# Tuning an antibody Fv against a lactoylglutathione lyase

Target, lactoylglutathione lyase from Pseudoalteromonas: MQVDDIRAFVPSKNYQQSQAFYKAFGFELTSVSDTLCLCESGECGFFLQDFYQPQLANNLMLQLSVLDIDEVYSQLRRLNDFNVKYSDITQKPWGKEFSLWGPAGELWQIIEFI

Starting Fv, heavy and light variable domains: VH: EVQLVQSGAEVKKPGASVKVSCKASGYDETDYDIYWVRQAPGQGLEWIGEIDPDSDITNFNEKFKSRATLTVDTSTSTAYLELSSLRSEDTAVYYCARDSWFSYWGQGTLVTVSS VL: DIQMTQSPSSLSASVGDRVTITCKASQNIGYAVAWFQQKPGKAPKGLIYSLGPSLSGVPSRFSGSGSGTDFTLTISSLQPEDFATYYCQQLFSRTFTFGQGTKVEIK

In silico complex, binder last:
Amino acid sequence: MQVDDIRAFVPSKNYQQSQAFYKAFGFELTSVSDTLCLCESGECGFFLQDFYQPQLANNLMLQLSVLDIDEVYSQLRRLNDFNVKYSDITQKPWGKEFSLWGPAGELWQIIEFI
Amino acid sequence: EVQLVQSGAEVKKPGASVKVSCKASGYDETDYDIYWVRQAPGQGLEWIGEIDPDSDITNFNEKFKSRATLTVDTSTSTAYLELSSLRSEDTAVYYCARDSWFSYWGQGTLVTVSS
Amino acid sequence: DIQMTQSPSSLSASVGDRVTITCKASQNIGYAVAWFQQKPGKAPKGLIYSLGPSLSGVPSRFSGSGSGTDFTLTISSLQPEDFATYYCQQLFSRTFTFGQGTKVEIK
Repeated sequence: MQVDDIRAFVPSKNYQQSQAFYKAFGFELTSVSDTLCLCESGECGFFLQDFYQPQLANNLMLQLSVLDIDEVYSQLRRLNDFNVKYSDITQKPWGKEFSLWGPAGELWQIIEFI
Repeated sequence: EVQLVQSGAEVKKPGASVKVSCKASGYDETDYDIYWVRQAPGQGLEWIGEIDPDSDITNFNEKFKSRATLTVDTSTSTAYLELSSLRSEDTAVYYCARDSWFSYWGQGTLVTVSS
Repeated sequence: DIQMTQSPSSLSASVGDRVTITCKASQNIGYAVAWFQQKPGKAPKGLIYSLGPSLSGVPSRFSGSGSGTDFTLTISSLQPEDFATYYCQQLFSRTFTFGQGTKVEIK
């Protein structure tokens, strides 16, 4: 089996607000339809969908591996108009990490590996 | 900064209705749902329902669906809970909260139902 | 409706104690749980959403664990300011049901 790509479908409760958040957070958004867009950073991407169920949104966990977690955390703290929550940065044996809960509740583990 | 300011305490007789207001400030109120929760004296928290202020779509706890009405006046950034056919067991502090996280809460409104 | 059953309903503990509060969901909810603290005369405050760790600005002594039907809030070293009532909440269905609460009293 040869695989070209794999992508998650991330829910939104307010699609326009979630699009604005992920764009402000540094993703490039490409519309696929009125209810679906592709969010990309470099060669990585996920789909953002105009679809909300709390059982999906509040049970989805994704990892975002970043090169400079302190810069990402600082950028996140400067964003004011979005419904997101985050933890403090913690040191682990494998690197630094913090949790980010996106606008619909979707959980991102933000990590900078050693 | 985000604030939710609720209307003052109310005393009602059984069978009456009450309308509690929740005025939002510090954010674009059309971007976030408003949730309503109550707490009877000495009791836990009970979810009542939610309203999307942009579409006016509502969802309710089945317990309240027949008696509760949720509305939003976007011109005043104010959400309303109206509860009809009041009974003594409806005596509670009523809270509004913003977003599915329940991140920001109003200060609460005491509604007392007594003869 | 998904019911959330907390235990104990109340407890007394000394400063420095490790305190655990449990919450049982009436069906499998994955990890779609939140924990709140409420002090007398105040609105509830969010502590933990889904999985530990605690939110930024919440003391790191608060942590959450569990999945499926059984969830635990842990206070690793109880402080005097932790006197409050604690609630779990399911985030799996739109009814967003709360537990009955656990009152923590400091000796």

Numbering runs sequentially along each chain, with no antibody scheme applied. All structures and binding effects here are computed, and none has been tested experimentally.

The site spans helices, strands and loops. The heavy chain meets target K13, N14, Q17 and N83, with heavy D33 and E50 forming salt bridges to K13. Light CDR-L1 and CDR-L3 follow the target from Y52 to N59, largely through backbone hydrogen bonds. CDR-L2 lies against target K85 to D88 and reaches the strand residue W101. That tryptophan also touches heavy W101, which happens to share its number.

Each mutant is built on the best design so far, the incumbent, and compared with it.

## Mutant 1: heavy S103D

The heavy S103D variant is predicted to be better able to bind the target. The CDR-H3 serine only grazes target N83 and K85, whereas the aspartate lies against K85 and forms a salt bridge with it. Heavy Y32 stops packing against target Q17, but the new charge pair probably outweighs that. The substitution is kept.

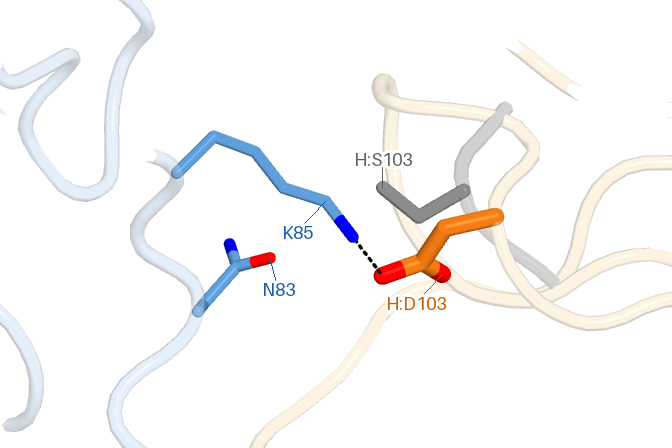
Heavy S103D beside target N83 and K85, with the old side chain in gray, the new one in orange and target residues in blue. The close-ups each come from a single predicted structure, whose polar contacts are dashed; the text goes by what most predictions agree on, which may be fewer bonds.

## Mutant 2: heavy Y32E, light I29W and S93N

Together, heavy Y32E with light I29W and S93N severely compromise predicted affinity. In the incumbent, heavy Y32 of CDR-H1 hydrogen-bonds to the target backbone from D81 to N83. Light I29 bonds through its backbone to target N59, and light S93 just reaches target P54. The mutant has no reliable modelled placement, so we cannot see which substitution does the damage. None is kept.

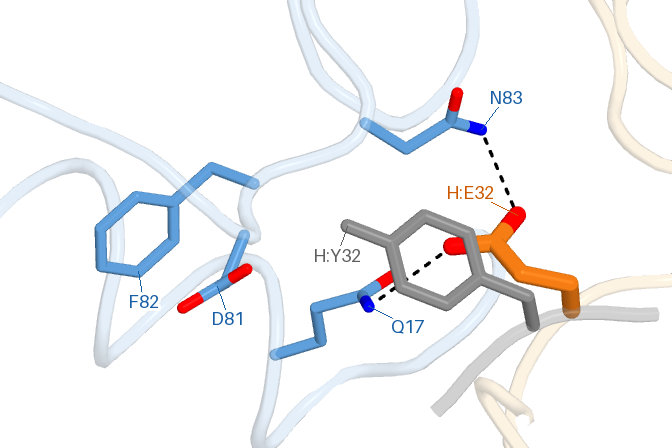
Heavy Y32E with target Q17, D81, F82 and N83.

## Mutant 3: heavy D31Y, Y32D and S100I, light L91N

Introducing heavy D31Y, Y32D and S100I with light L91N increases predicted affinity. In CDR-H1, heavy Y31 packs against target N14, where the aspartate made backbone hydrogen bonds to N14 and Q17. Heavy D32 gives up the tyrosine's network and only brushes target N83. In CDR-H3, heavy I100 rests on target K13 and A104, where serine scarcely reached K13. Light N91 keeps the leucine's contacts with target N58.

Nearby, light Y49 gains packing on target K85 as heavy D103 loses it, and light R94 bonds to the backbone of target Y52. An isoleucine suits the nonpolar stem of a lysine and a neighbouring alanine, but the credit belongs to the set. All four go forward.

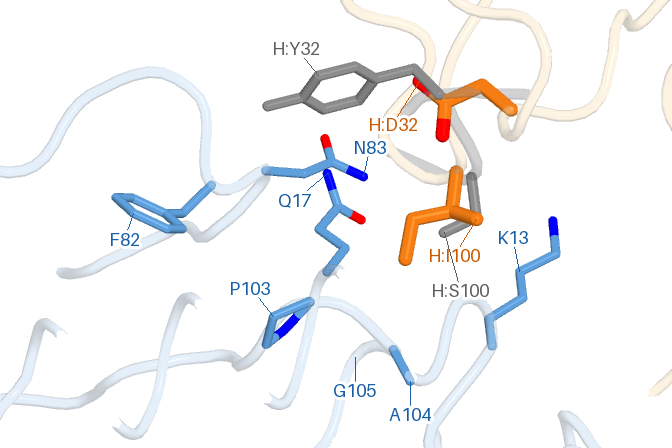
Heavy Y32D and S100I among target K13, Q17, F82, N83, P103, A104 and G105.

## Mutant 4: heavy D28T, light P53V

For heavy D28T with light P53V, the predicted consequence for complex formation is little or no difference. Heavy position 28 has no persistent target contact with either residue. In CDR-L2, the proline packs against target S87, while the valine only skims S87, S99 and W101. Light Y31 also loses its packing on target N59. The incumbent stays.

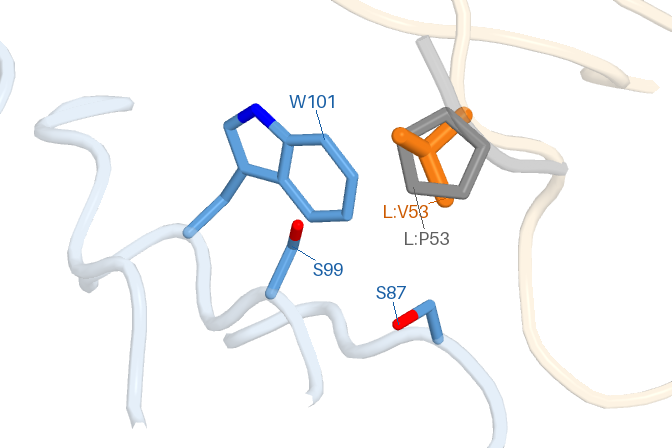
Light P53V near target S87, S99 and W101.

## Mutant 5: heavy D28T, light Y31I and P53V

The computed verdict on heavy D28T with light Y31I and P53V is favorable. Heavy T28 remains out of contact. Light I31 in CDR-L1 holds target N59 as the tyrosine did, by packing and a backbone hydrogen bond. The visible change is in CDR-L2: light V53 moves from target S87 to target W101, light S50 joins it there, and the backbone of light G57 bonds to target D88. Heavy W101 loses its hydrogen bonds to target N83, and light Y49 leaves target K85.

Only Y31I separates this mutant from the previous one, so it makes the difference in this background, perhaps by letting the light chain settle against the target's indole ring. All three are kept.

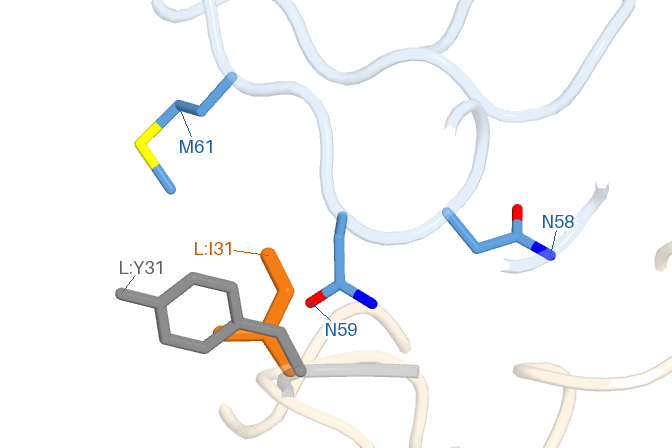
Light Y31I beside target N58, N59 and M61.

## Mutant 6: heavy S55D and W101L, light S93N

The form carrying heavy S55D and W101L with light S93N is expected to grip the target less tightly. Heavy position 55 stays clear of the target, and light position 93 still only grazes target P54. Heavy L101 keeps target K85 and W101 but no longer reaches G105, and light S50 slips off target W101.

New contacts appear, from heavy D54 to target N14, heavy D99 to K85 and heavy I100 to G105, without making up the loss. Shrinking the CDR-H3 tryptophan is the likeliest cause, though it is not tested alone. The incumbent stands.

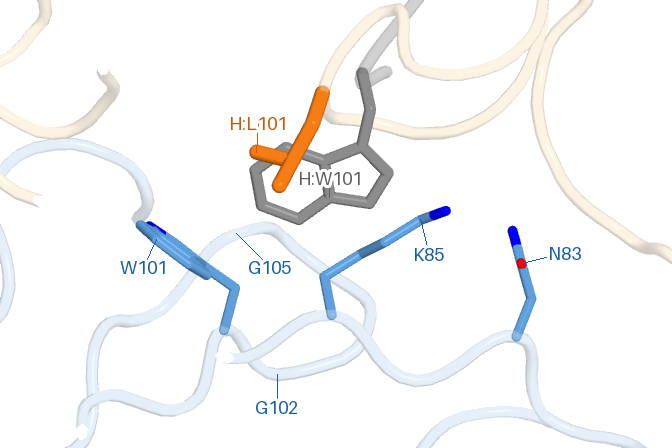
Heavy W101L with target N83, K85, W101, G102 and G105.

## Mutant 7: heavy Y104L, light G30D and L55R

The variant with heavy Y104L and light G30D and L55R is predicted to be much less able to bind. In the incumbent, heavy Y104 packs against and hydrogen-bonds to target N83, light G30 sits at the edge of target N59, and light L55 rests on target K85. Leucine lacks the tyrosine's hydroxyl, and an arginine would put positive charge beside the lysine. Either could hurt, but with no dependable model of the complex these remain guesses. The set is dropped.

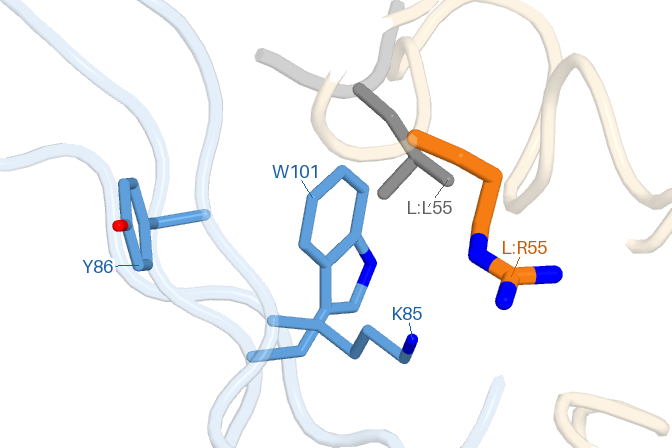
Light L55R, laid onto the incumbent's pose, with target K85, Y86 and W101.

## Mutant 8: light S54A and R94Y

Light S54A and R94Y together boost predicted affinity. Alanine, like serine, only brushes target S87. In CDR-L3, the tyrosine reproduces the arginine's packing on target Y52 and P54 and its hydrogen bond to the Y52 backbone, so the contacts do not explain the gain. An aromatic ring may fit a tyrosine and proline surface better, and the swap removes a positive charge that lay near target K13 in the starting design. Both are carried forward.

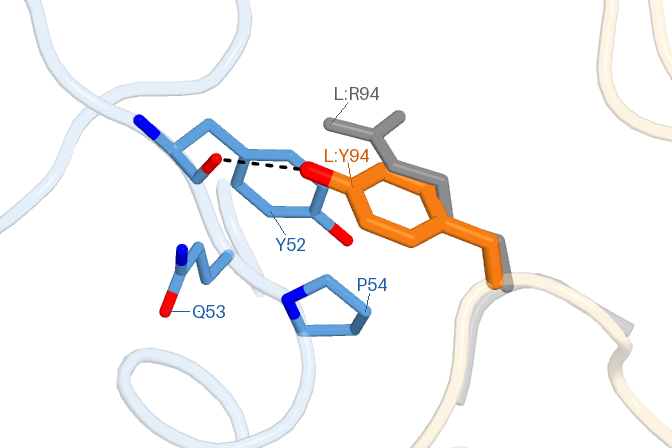
Light R94Y beside target Y52, Q53 and P54.

## Mutant 9: heavy D54S

Introducing heavy D54S leaves predicted affinity essentially unchanged. The CDR-H2 aspartate makes only glancing contact with target N14, and the serine makes no lasting contact at all. This rim position seems to contribute little, and the incumbent keeps D54.

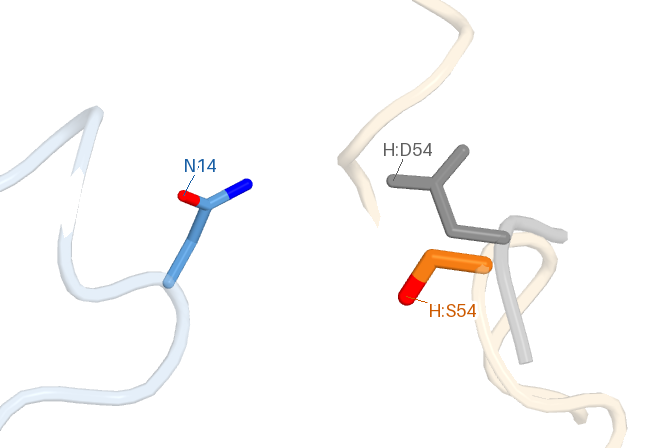
Heavy D54S near target N14.

## Mutant 10: light A32Y and V53S

Light A32Y with V53S brings a large predicted loss in complex formation. In the incumbent, light A32 packs against target N58 and light V53 against target W101. The mutant cannot be placed with confidence. A tyrosine may be too big for the alanine's space, and serine offers the indole less nonpolar surface, but the two effects cannot be separated. Neither substitution is kept.

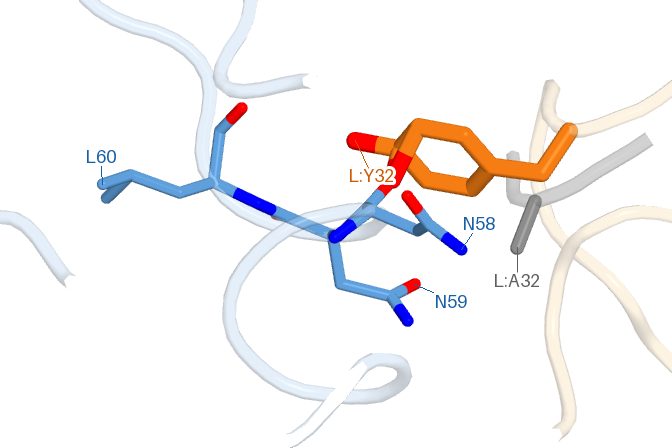
Light A32Y with target N58, N59 and L60.

## Mutant 11: light A54L

For light A54L, the computed effect on binding is neutral. The alanine just touches target S87, and the leucine adds only a marginal contact with Y86. This CDR-L2 side chain apparently has little to pack against, so extra bulk buys nothing. Alanine stays.

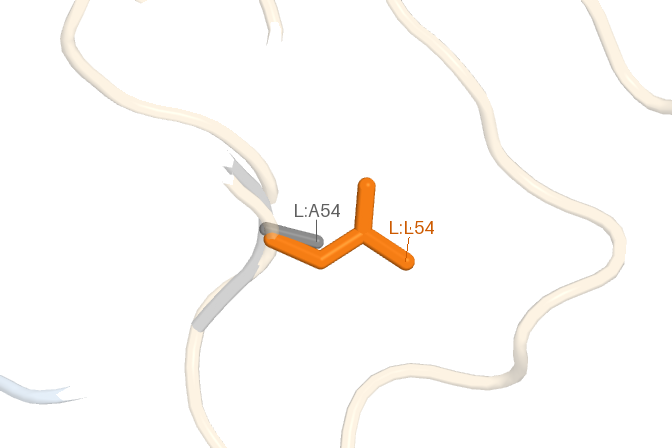
Light A54L, with no target residue close enough to be drawn.

## Mutant 12: light I31L and A32G

The light I31L and A32G form is expected to grip the target far less tightly. Light L31 keeps the backbone hydrogen bond to target N59 but loses the isoleucine's packing. Light G32, with no methyl group, only skims target N58 and N59. Across the interface, heavy W101 takes up target N83, while heavy D99 and D103 lose their hydrogen bonds to it and heavy Y104 its packing.

These small changes appear to loosen CDR-L1 and shift the heavy chain too. Taken with mutant 10, this suggests a close size requirement at light position 32, though neither mutant isolates it. The incumbent remains.

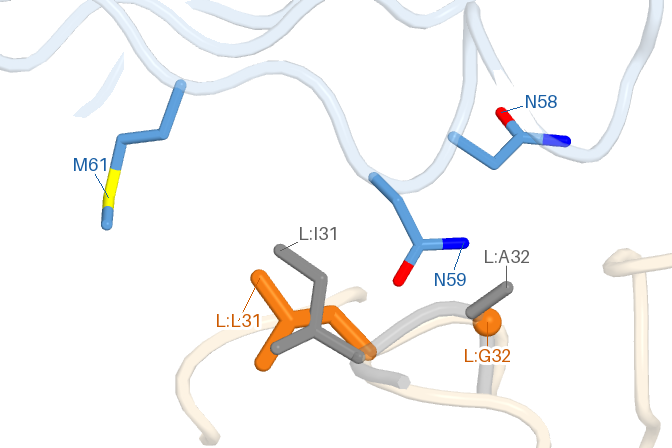
Light I31L and A32G beside target N58, N59 and M61.

## Mutant 13: light A32H, L55M and N91Y

The light A32H, L55M and N91Y variant is predicted to be far less able to bind. In the incumbent, light A32 and N91 both pack against target N58, with N91 also bonding to it through the backbone, and light L55 lies on target K85 and W101. No trustworthy arrangement emerges for the mutant. Crowding N58 with rings at both positions is a plausible cause, although the methionine cannot be cleared. All three are discarded.

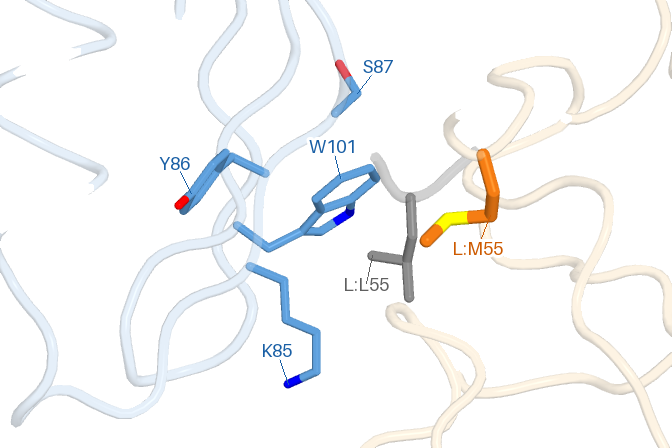
Light L55M with target K85, Y86, S87 and W101.

## Mutant 14: heavy D33E, light I31N, S56Y and F92I

Heavy D33E with light I31N, S56Y and F92I sharply compromises predicted affinity. Heavy E33 keeps the salt bridge to target K13, and light I92 keeps the packing and backbone pairing with target Q55. Light Y56 retains the backbone pairing with target Y86 and reaches Y73 and R77, but trades the serine's hydrogen bond to D88 for one to R77.

CDR-L1, meanwhile, loosens. Light N31 no longer packs on target N59, light I29 loses its backbone bond to N59, and light A32 comes off N58. The resemblance to mutant 12 suggests that this region matters more than the tyrosine's wider reach. Nothing is carried forward.

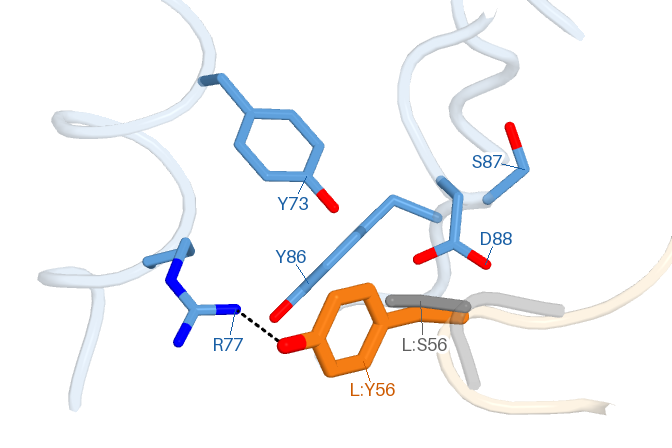
Light S56Y among target Y73, R77, Y86, S87 and D88.

## Mutant 15: heavy D99Y, light I29K

Introducing heavy D99Y and light I29K greatly decreases predicted affinity. In the incumbent, heavy D99 hydrogen-bonds to target N83, and light I29 uses only its backbone to reach target N59. The modelled complex is too uncertain to supply new contacts. Tyrosine may disrupt the polar cluster around N83. Alternatively, the isoleucine may support the shape of CDR-L1, which would also fit mutant 2. The incumbent is unchanged.

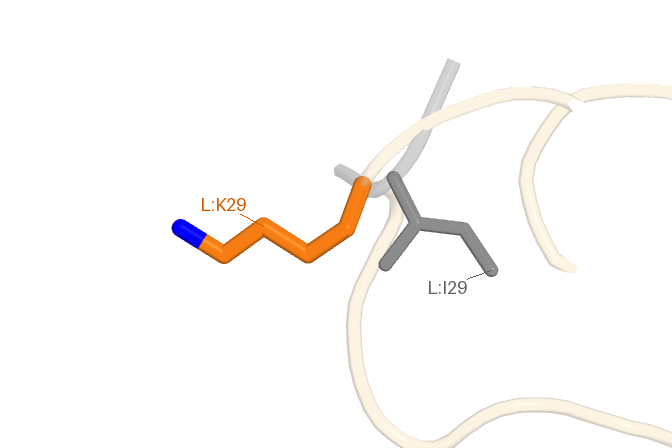
Light I29K, with no target residue near enough to be shown.

## Mutant 16: heavy D54S and I100D, light I31F

Heavy D54S and I100D with light I31F give a predicted loss in complex formation. Heavy S54 again drops the faint contact with target N14. Heavy D100 gains a salt bridge to target K13 but gives up the isoleucine's packing on A104. Light F31 keeps its hold on target N59 and extends to N58.

Elsewhere, light L51 gains target M61 and heavy W101 bonds to the N83 backbone, but heavy D103 and Y104 loosen on N83 and light L55 leaves target W101. D54S was neutral alone, so suspicion falls on the other two. Since heavy D33 already pairs with K13, another acid may add little. The set is not kept.

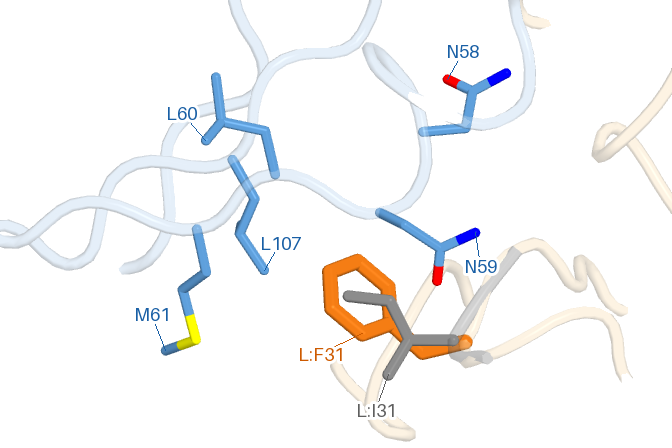
Light I31F with target N58, N59, L60, M61 and L107.

## Mutant 17: heavy D33E, D103W and Y104F, light S93G

The computed call on heavy D33E, D103W and Y104F with light S93G is unfavorable. Heavy E33 preserves the salt bridge to target K13, and light G93 only grazes target P54 and Q55. Heavy W103 packs against target K85, but the aspartate's salt bridge and its hydrogen bond to N83 are gone. Heavy F104 still packs on N83, without the tyrosine's hydrogen bond.

Heavy D99 also lets go of N83, and light A32 and N91 lose their packing on target N58. Peripheral gains, from heavy T28 to target D81 and heavy D54 to N14, do not compensate. Stripping polar groups from CDR-H3 is the probable cause, in line with mutant 1. The incumbent stays.

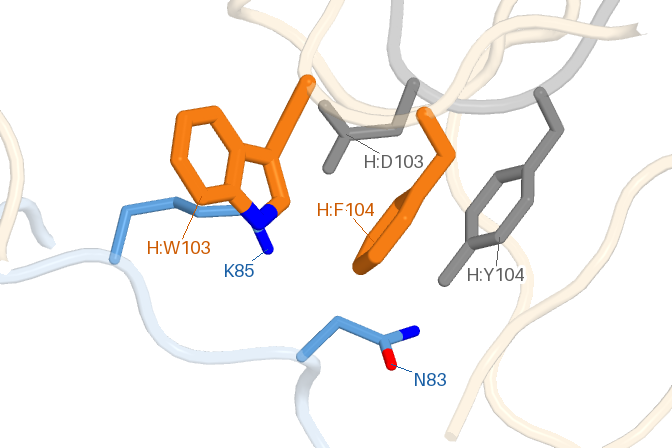
Heavy D103W and Y104F beside target N83 and K85.

## What this target wants from a binder

The best design overall is mutant 8, with a confidently modelled interface and far better predicted binding than the start. It carries heavy D28T, D31Y, Y32D, S100I and S103D, and light Y31I, P53V, S54A, L91N and R94Y.

Final sequence: VH: EVQLVQSGAEVKKPGASVKVSCKASGYTETYDDIYWVRQAPGQGLEWIGEIDPDSDITNFNEKFKSRATLTVDTSTSTAYLELSSLRSEDTAVYYCARDIWFDYWGQGTLVTVSS VL: DIQMTQSPSSLSASVGDRVTITCKASQNIGIAVAWFQQKPGKAPKGLIYSLGVALSGVPSRFSGSGSGTDFTLTISSLQPEDFATYYCQQNFSYTFTFGQGTKVEIK

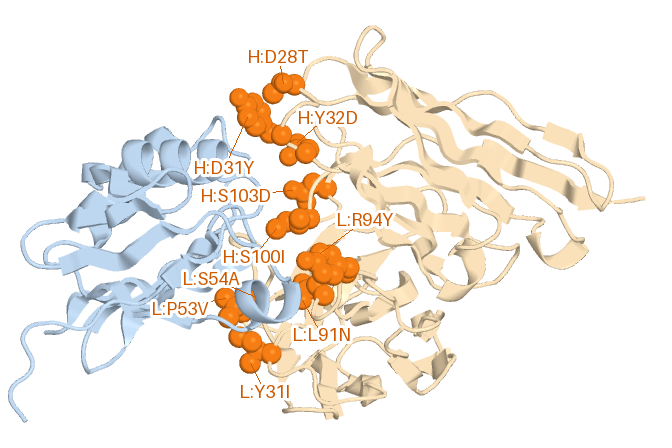
The whole final complex, with the target in pale blue, the binder in pale orange and side chains that differ from the start as orange spheres.

On the heavy chain, the predictions favor an acid for each target lysine: D103 for K85, the one gain from a lone substitution, and D33 for K13. They favor polar partners for target N83, supplied by heavy D99, D103 and Y104. Nonpolar bulk completes this side, with heavy I100 on target K13 and A104, heavy W101 across target K85, W101 and G105, and heavy Y31 on target N14 and Q17.

On the light chain, they favor a snug fit at target N58 and N59, with isoleucine at light 29 and 31, alanine at 32 and asparagine at 91. Target W101 is covered by light Y49, S50, V53 and L55. Light S56 and G57 hydrogen-bond along target Y86 to D88, and the aromatic light F92 and Y94 lie along target Y52 to Q55. Heavy 54 and light 54 appear tolerant.

The changes to avoid are resizing light A32, replacing light I29, losing the packing at light 31, shrinking heavy W101 and removing the polar groups around target N83 and K85. Most of these warnings rest on combined substitutions, so they are firmer for regions than for single residues. In these models, new contacts at the rim do not make up for loosening the core.